# Replacements in a minibinder against a TetR family protein

The binder covers a mostly helical surface of the target, where tryptophans and aliphatic side chains lie among charged and polar groups, with loops at the edges. The target is a TetR family transcriptional regulator C-terminal domain-containing protein from Brevibacterium permense, and the sequence used may be one domain of it.

Target sequence: MLHRRWQQRLSAKRWPEDPRLAIREAWCEALPLDDDRRLETHVWLASSITARSVSARQALGSINEGLDRLCANTIEVYTGRVGDASARTALRAFTDGLALNGIVDPERFTPSVVESSLDLYLDGLQRPDQ

Starting binder, 75 residues: DDDDDDDDELIRELREYAEDLLDHMPPPEVMEEAPALLGSLNPETIWLIFMLFMYWFAKLILAVLDDDDDDDDDD

Predicted complex (target, then binder):
């Protein structure tokens, strides 16, 4: 019964006008926080290792480009810095780690632990002396 | 004992999910050019990123499922 759930996710989604809250909601859609998102994360992880066809590699590359753009937007909104490649790489590595561990170690990386870890990381980006 | 017929049903449901999603998305020409529109930090930009994720996840799902049907083992 998966074929209607993406419509429910879209219609239930209320994108906050606050860019920080909107970015948080976007990350929650990219993390394994329910069964549908765990399935998507599993496909992303498995295909990162095994994808061989041009079309699979293109789709994976486009997903990863979207994640990189989300990282860039996140760093710009939370820190005010544009073009901070090191901060974007660190964020990407962190969120990839949350996604990976939500799949391979779900007993420790429960949805609430993943959300709390994301919130802690994002709050750390807002420190004034960055 | 964990290997029952549920895998075949899941694969069918996954394919139907991806195909239904693509049927309700804008044409590939629009979606594949959409990243050039990402220039501002507002709710519409975040919504566009989410739509691009769903589009390319559907494409990835179908591509992965089609790879498993290939009988030719040369890479």
């Amino acid at each position: 019964m998966l074929h209607r759930r993406w419509q429910q996710r879209l219609s239930a989604k209320r994108w906050p006008e606050d860019p920080r809250l909107a970015i948080r909601e976007a990350w929650c859609e990219a993390l394994p926080l329910d069964d549908d998102r765990r399935l998507e994360t599993h496909v992303w992880l498995a295909s990162s290792i095994t994808a061989r066809s041009v079309s699979a590699r293109q789709a994976l590359g486009s997903i990863n480009e979207g994640l990189d753009r989300l990282c860039a937007n996140t760093i710009e909104v939370y820190t005010g810095r544009v073009g901070d490649a090191s901060a974007r790489t660190a964020l990407r590595a962190f969120t990839d780690g949350l996604a990976l561990n939500g799949i391979v170690d779900p007993e420790r990386f429960t949805p609430s632990v993943v959300e709390s870890s994301l919130d802690l990381y994002l709050d750390g980006l807002q420190r004034p002396d960055q | 004992d964990d290997d029952d017929d549920d895998d075949d049903e899941l694969i069918r449901e996954l394919r139907e999910y991806a195909e239904d999603l693509l049927d309700h998305m804008p044409p590939p020409e629009v979606m594949e050019e959409a990243p050039a529109l990402l220039g501002s930090l507002n709710p519409e930009t975040i919504w566009l990123i989410f739509m691009l994720f769903m589009y390319w996840f559907a494409k990835l799902i179908l591509a992965v499922l089609d790879d498993d049907d290939d009988d030719d083992d040369d890479d």

Every structure and binding outcome here is a computed prediction, with no assay behind it. The binder meets the target mainly through its first and third helices. Each candidate is built on the best design so far and compared with it, and replacements are always in the binder.

## Met25→Leu + Trp47→Arg + Phe57→Leu

Met25, in a loop, has no stable contact with the target. In the third helix, Trp47 lies against target Trp15, and Phe57 against target Glu40 and Ile63.

The candidate scores far above the starting design, and all three replacements are carried forward. Leu25 reaches target Leu10, Arg47 and Leu57 keep their predecessors' partners, and binder Tyr17 gains contacts with target Arg5, Asp36 and Leu39. The first helix may be better seated, but no single replacement can take the credit.

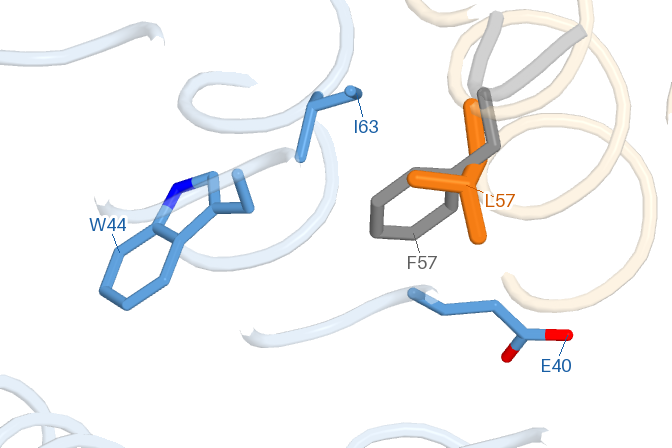
Phe57→Leu near target Glu40, Trp44 and Ile63, with the old side chain gray, the new one orange and target residues blue. Dashes in these pictures mark polar contacts in a single prediction; the discussion ignores those that don't recur across predictions.

## Ile49→Gln

Ile49, in the third helix, rests against target Arg69.

The modelled interaction gets stronger, making this the best design so far. Gln49 keeps that contact and adds a hydrogen bond to target Asn73, while binder Arg47 now bonds to the backbone of target Leu10 and Lys13. An amide probably suits this polar patch better than a pure hydrocarbon.

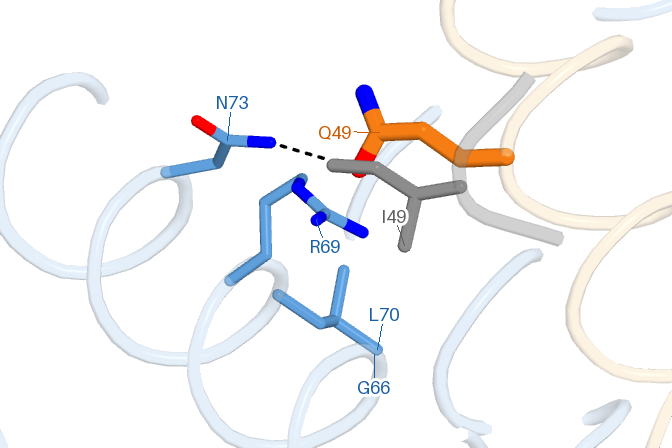
Ile49→Gln near target Gly66, Arg69, Leu70 and Asn73.

## Leu21→Val

Leu21, in the first helix, packs against target Trp6.

This candidate is a poorer predicted binder and is dropped. Val21 still touches the tryptophan, but binder Tyr17 loses target Trp6 and Leu39, and binder Asp20 loses its hydrogen bond to that same Trp6. The shorter, β-branched side chain may disturb how the helix sits.

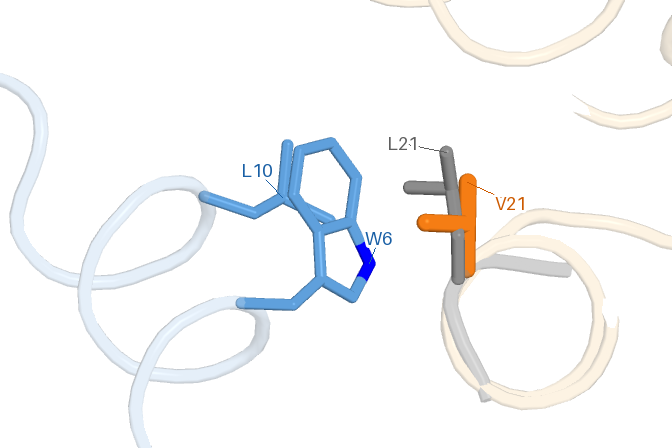
Leu21→Val near target Trp6 and Leu10.

## Phe53→Ala

Phe53, in the third helix, contacts target Ala30, Ile63 and Leu67.

Predicted binding is about unchanged, and Phe53 stays. Ala53 only grazes target Ile63. Removing so much hydrophobic packing might be expected to cost something, and the contacts do not explain why it is tolerated.

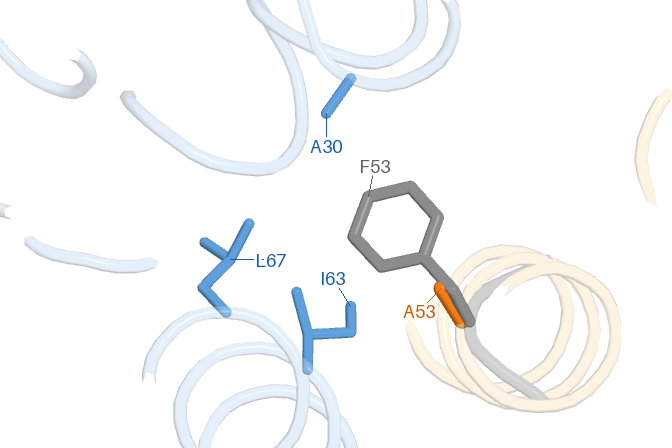
Phe53→Ala near target Ala30, Ile63 and Leu67.

## His24→Ala + Ile61→Met

His24, in the first helix, touches target His3 and Trp6. Ile61, in the third, touches target Val43.

The pair scores level with the best design so far and is not adopted. Ala24 retains only target Trp6, which binder Asp20 no longer contacts, while Met61 adds target Glu40 to its Val43 contact. Either both replacements matter little or their effects cancel.

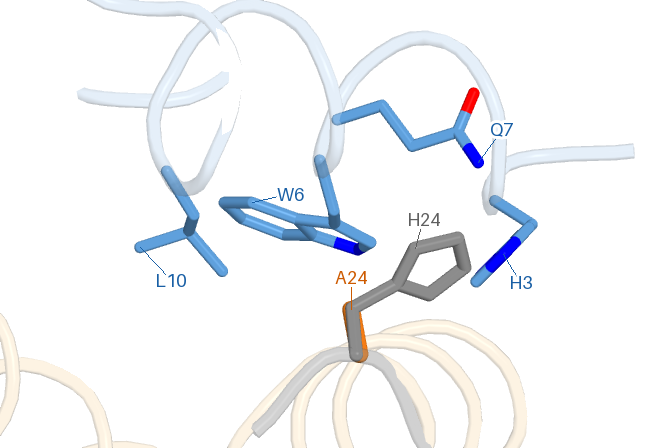
His24→Ala near target His3, Trp6, Gln7 and Leu10.

## Leu41→Tyr

Leu41, in the loop before the third helix, meets target Ile23 and Asn73.

There is no clear change in silico, so leucine remains. Tyr41 keeps target Asn73 and trades Ile23 for Pro19 and Val77, while binder Pro43 loses target Glu17. The ring seems to exchange one set of contacts for another of similar value.

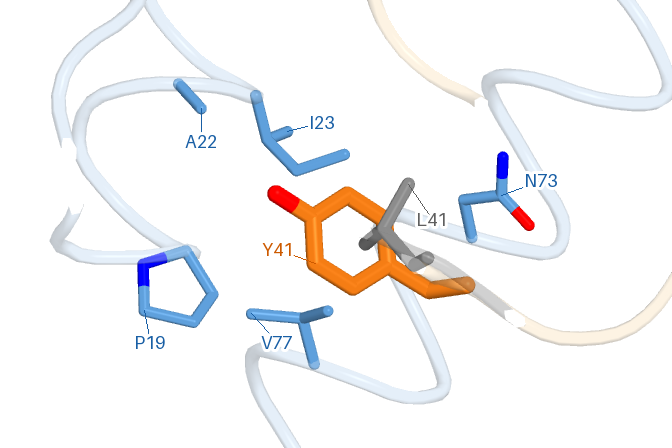
Leu41→Tyr near target Pro19, Ala22, Ile23, Asn73 and Val77.

## Leu21→Met + Arg47→Lys + Lys59→Met

Leu21 contacts target Trp6. Arg47 lies on target Trp15 and hydrogen-bonds to the backbone of target Leu10 and Lys13, while Lys59, in the third helix, just brushes target Ala59.

The combination is expected to reduce affinity and is discarded. Both methionines keep the old contacts, but Lys47 holds only target Trp15. Its single amine may be unable to bridge the backbone as arginine's guanidinium does, though the methionines could also contribute.

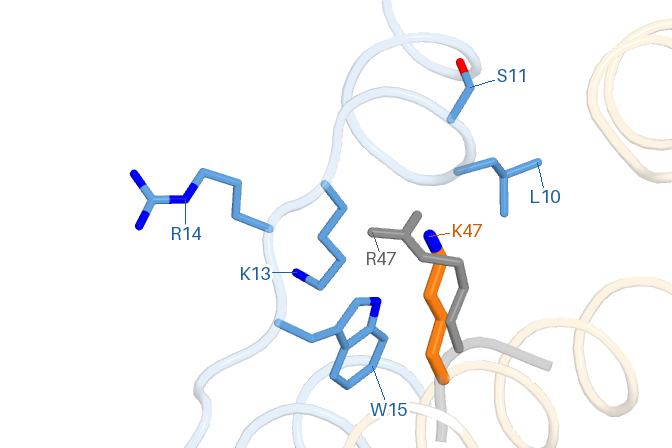
Arg47→Lys near target Leu10, Ser11, Lys13, Arg14 and Trp15.

## His24→Asn + Phe50→Thr + Ile61→Pro

His24 touches target His3 and Trp6, and Ile61 touches target Val43. Phe50, in the third helix, spans target Leu10, Trp15 and Glu29.

The candidate underperforms in silico, and none of its replacements is kept. Asn24 has no lasting contact, Thr50 exchanges target Leu10 for Ala26, and Pro61 stays on target Val43. Losing the aromatic ring could matter, as could putting proline, which lacks a backbone NH, into a helix.

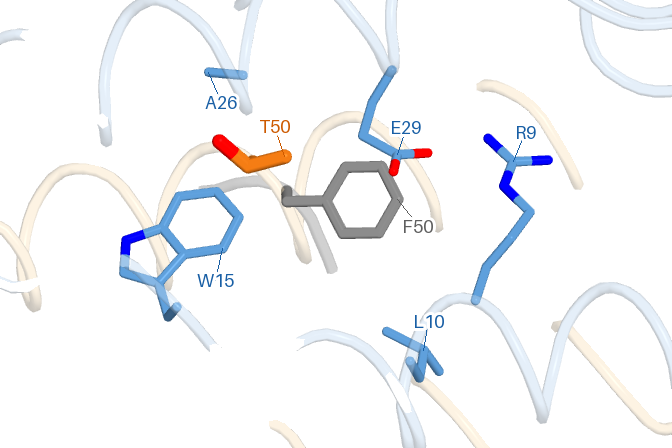
Phe50→Thr near target Arg9, Leu10, Trp15, Ala26 and Glu29.

## Tyr17→Arg

Tyr17, in the first helix, packs against target Trp6, Asp36, Leu39 and Glu40, and hydrogen-bonds to that glutamate.

The modelled interaction gets much weaker, so tyrosine stays. Arg17 keeps target Trp6 and forms a salt bridge with target Asp36, but loses Leu39 and Glu40 and brings its positive charge close to target Arg5. The ion pair apparently cannot offset the repulsion and the lost packing and hydrogen bond.

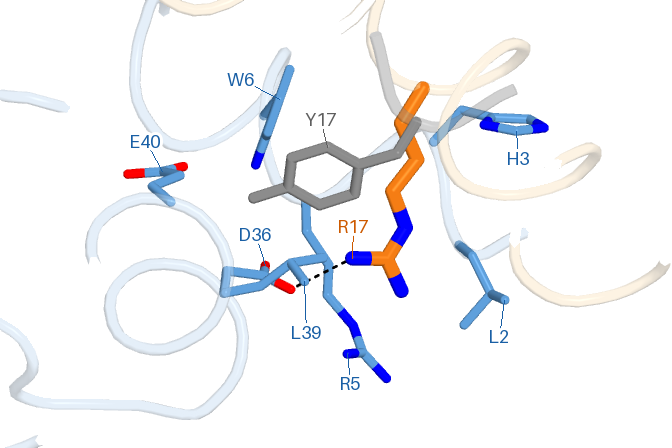
Tyr17→Arg near target Leu2, His3, Arg5, Trp6, Asp36, Leu39 and Glu40.

## Asp20→Glu

Asp20, in the first helix, hydrogen-bonds to target His3 and Trp6 and also rests on the tryptophan.

This is about an equal predicted binder, and it is not taken forward. Glu20 lies against target Leu2, His3 and Trp6 without either hydrogen bond. Those bonds may be worth little, or the extra packing may compensate.

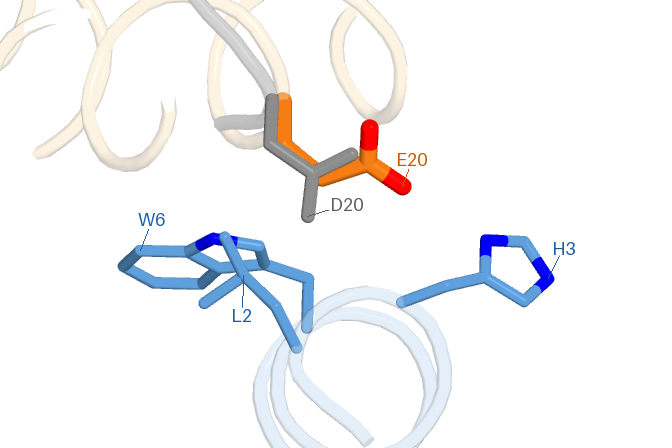
Asp20→Glu near target Leu2, His3 and Trp6.

## Phe50→Val + Leu57→Met + Leu60→Arg

Phe50 contacts target Leu10, Trp15 and Glu29, and Leu57 contacts target Glu40 and Ile63. Binder Leu60, further along the third helix, nestles among target Val43, Ser47, Ala56, Ala59, Leu60 and Ile63.

The candidate scores far below the best design so far and is set aside. Val50 and Met57 keep the earlier partners, with Val50 adding target Ala26. Arg60 loses target Val43 and hydrogen-bonds to target Ser47 and the backbone of Ala56. Burying a charge in a largely nonpolar pocket is a plausible cause, although it is not tested alone.

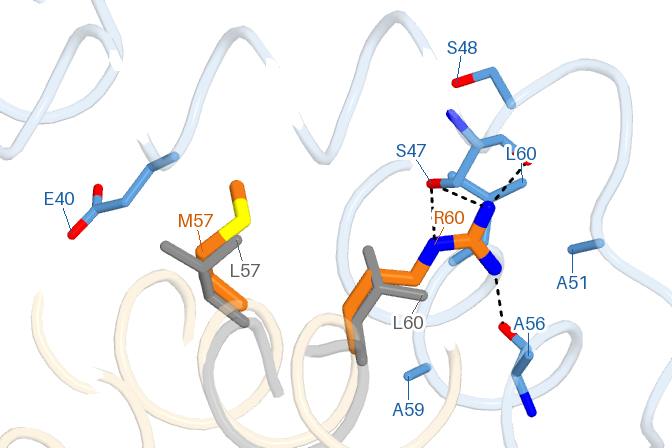
Leu60→Arg and Leu57→Met near target Glu40, Ser47, Ser48, Ala51, Ala56, Ala59 and Leu60.

## Phe53→His

Phe53 sits against target Ala30, Ile63 and Leu67.

Expected affinity hardly moves, and phenylalanine is retained. His53 touches only target Leu67, and binder His24 gains a hydrogen bond to the backbone of target His3. Together with the alanine result, this suggests that position 53 contributes less than its contacts imply.

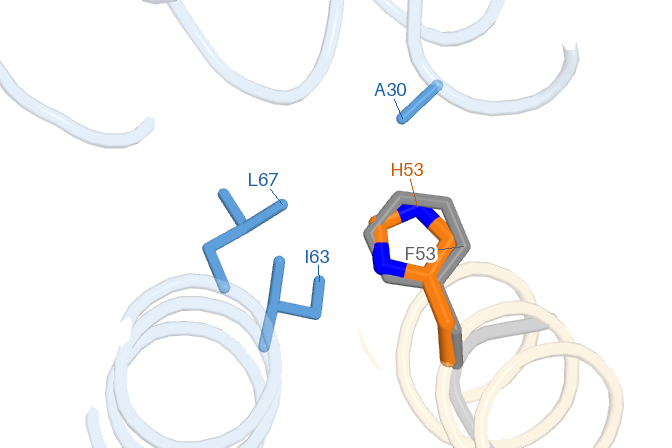
Phe53→His near target Ala30, Ile63 and Leu67.

## Pro43→Phe

Pro43, early in the third helix, touches Glu17 in a target loop.

The candidate performs much the same in silico and is not kept. Phe43 adds target Pro16, but binder Ile46 loses target Trp15 and binder Arg47 loses its bond to the backbone of target Leu10. The added packing may be offset by these neighbouring losses.

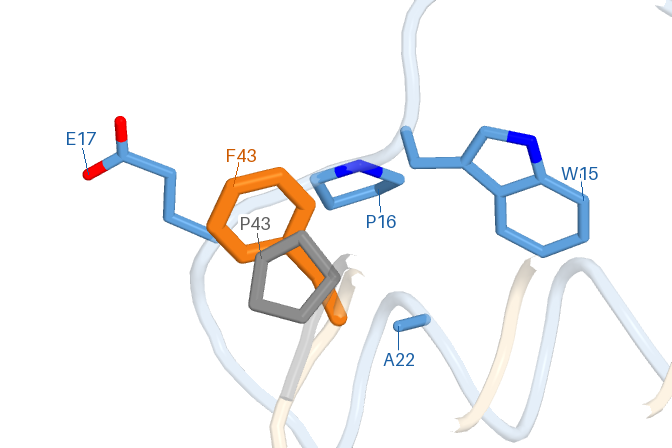
Pro43→Phe near target Trp15, Pro16, Glu17 and Ala22.

## Leu41→Asn + Ala63→Leu + Asp67→His

Leu41 meets target Ile23 and Asn73. Ala63, in the third helix, touches target Ser55 and Ala56, and Asp67, in the tail beyond, hydrogen-bonds to target Ser53.

Predicted binding weakens, leaving the best design so far unchanged. Asn41 gives up target Ile23 but reaches Val77 and hydrogen-bonds to Glu76. Leu63 keeps the alanine's partners, His67 makes no stable contact, and binder Arg47 loses its bonds to the target backbone. The lost hydrogen bonds may matter, but the replacements cannot be judged separately.

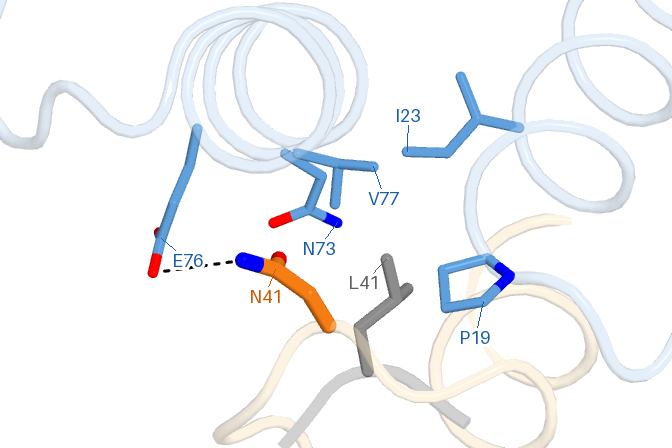
Leu41→Asn near target Pro19, Ile23, Asn73, Glu76 and Val77.

## Tyr17→Ile

Tyr17 stretches across target Trp6, Asp36, Leu39 and Glu40, with a hydrogen bond to the glutamate.

Isoleucine here makes a poorer predicted binder and is dropped. Ile17 reaches only target Trp6. Since this replacement adds no charge, it suggests that tyrosine's reach and hydroxyl matter in themselves, and that hydrophobicity alone is not enough.

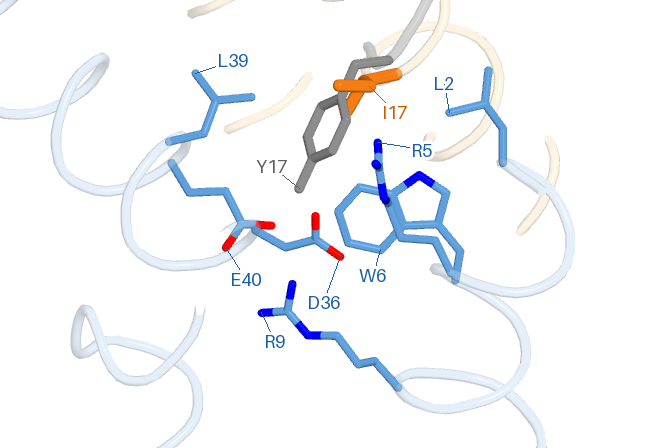
Tyr17→Ile near target Leu2, Arg5, Trp6, Arg9, Asp36, Leu39 and Glu40.

## Tyr17→Met + Gln49→Arg

Tyr17 links target Trp6 with Asp36, Leu39 and Glu40. Gln49 rests on target Arg69 and hydrogen-bonds to target Asn73.

The pair is expected to reduce affinity sharply and is discarded. Met17 touches only target Leu2 and Trp6. Arg49 adds target Leu70 but loses the hydrogen bond and places a like charge beside target Arg69. Both changes plausibly hurt, in unknown proportions.

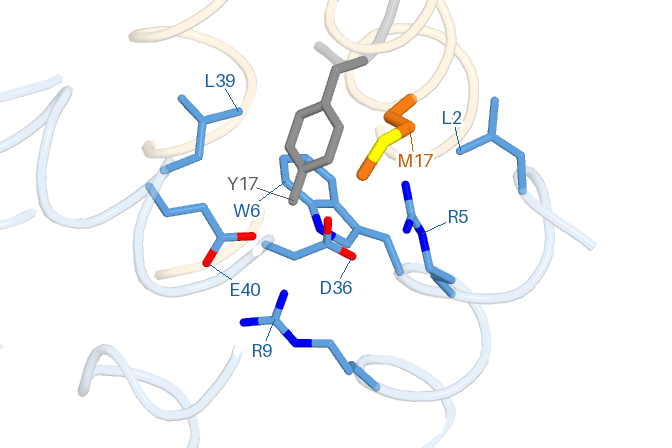
Tyr17→Met near target Leu2, Arg5, Trp6, Arg9, Asp36, Leu39 and Glu40.

## Ser40→Pro + Ile61→Met

Ser40, in a loop, has no regular partner on the target. Ile61 touches target Val43.

This candidate outperforms the best design so far in silico and takes its place. Met61 contacts both target Val43 and Glu40, while Pro40 remains without a partner. Proline may stiffen the loop and methionine may fill its site better. Ile61→Met gave no net gain alongside His24→Ala, however, and neither replacement is tested alone.

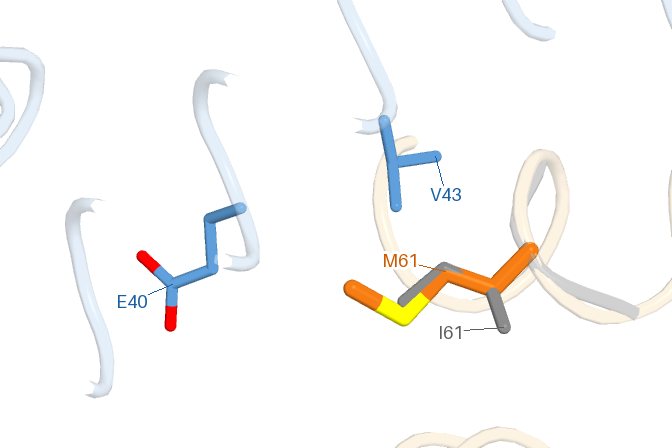
Ile61→Met near target Glu40 and Val43.

## Asp6→Glu + Leu21→Met + Met54→Pro

Asp6, near the binder's N-terminus, makes no stable target contact. Leu21 and Met54, from the first and third helices, both touch target Trp6.

The modelled interaction is far weaker, and the replacements are dropped. Glu6 has no partner either, and Met21 and Pro54 still touch the tryptophan, but binder Leu25 loses target Leu10 and binder Leu41 loses target Ile23. A proline in mid-helix probably distorts the binding face, though Met21 also appeared in an earlier weaker candidate.

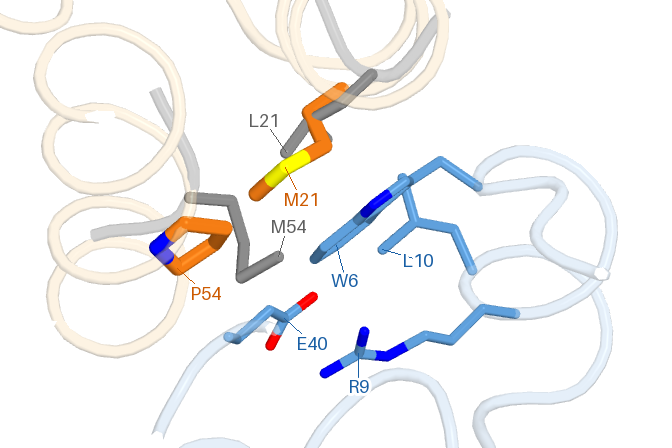
Met54→Pro and Leu21→Met near target Trp6, Arg9, Leu10 and Glu40.

## The final design and what the target favors

The best design overall carries Met25→Leu + Ser40→Pro + Trp47→Arg + Ile49→Gln + Phe57→Leu + Ile61→Met. It scores far above the start, with a confidently predicted interface.

Final sequence: DDDDDDDDELIRELREYAEDLLDHLPPPEVMEEAPALLGPLNPETIRLQFMLFMYWLAKLMLAVLDDDDDDDDDD

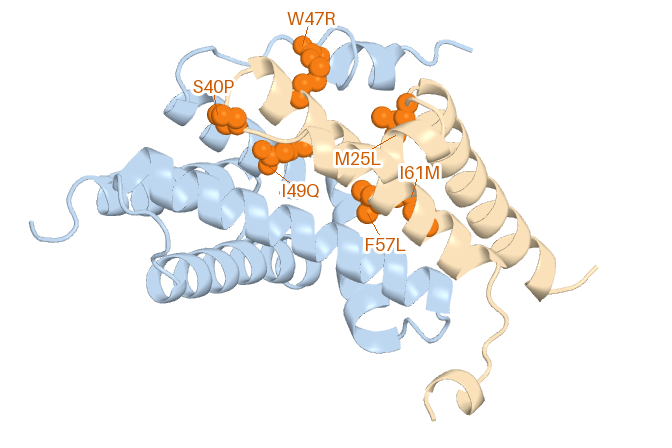
The whole final complex, with the target pale blue, the binder pale orange and side chains that differ from the start as orange spheres.

Single replacements give the clearest guidance. The predictions favor tyrosine at binder position 17, spanning target Trp6 and Leu39 and bonding to Glu40. They prefer leucine to valine at 21, against target Trp6, and a neutral amide at 49, beside target Arg69 and Asn73.

Combined replacements suggest, less firmly, arginine at binder position 47 for the target backbone near Trp15, an aromatic ring at 50, and leucine in the nonpolar pocket at 60. The favored design also has hydrophobic side chains at 25, 57 and 61 and a loop proline at 40. Positions 20, 41, 43 and 53 tolerate the single replacements tried.

The predictions argue against positive charge next to target Arg5 or Arg69, a buried charge at binder position 60, and proline in the third helix at 54 or 61, although most of these warnings come from combined replacements.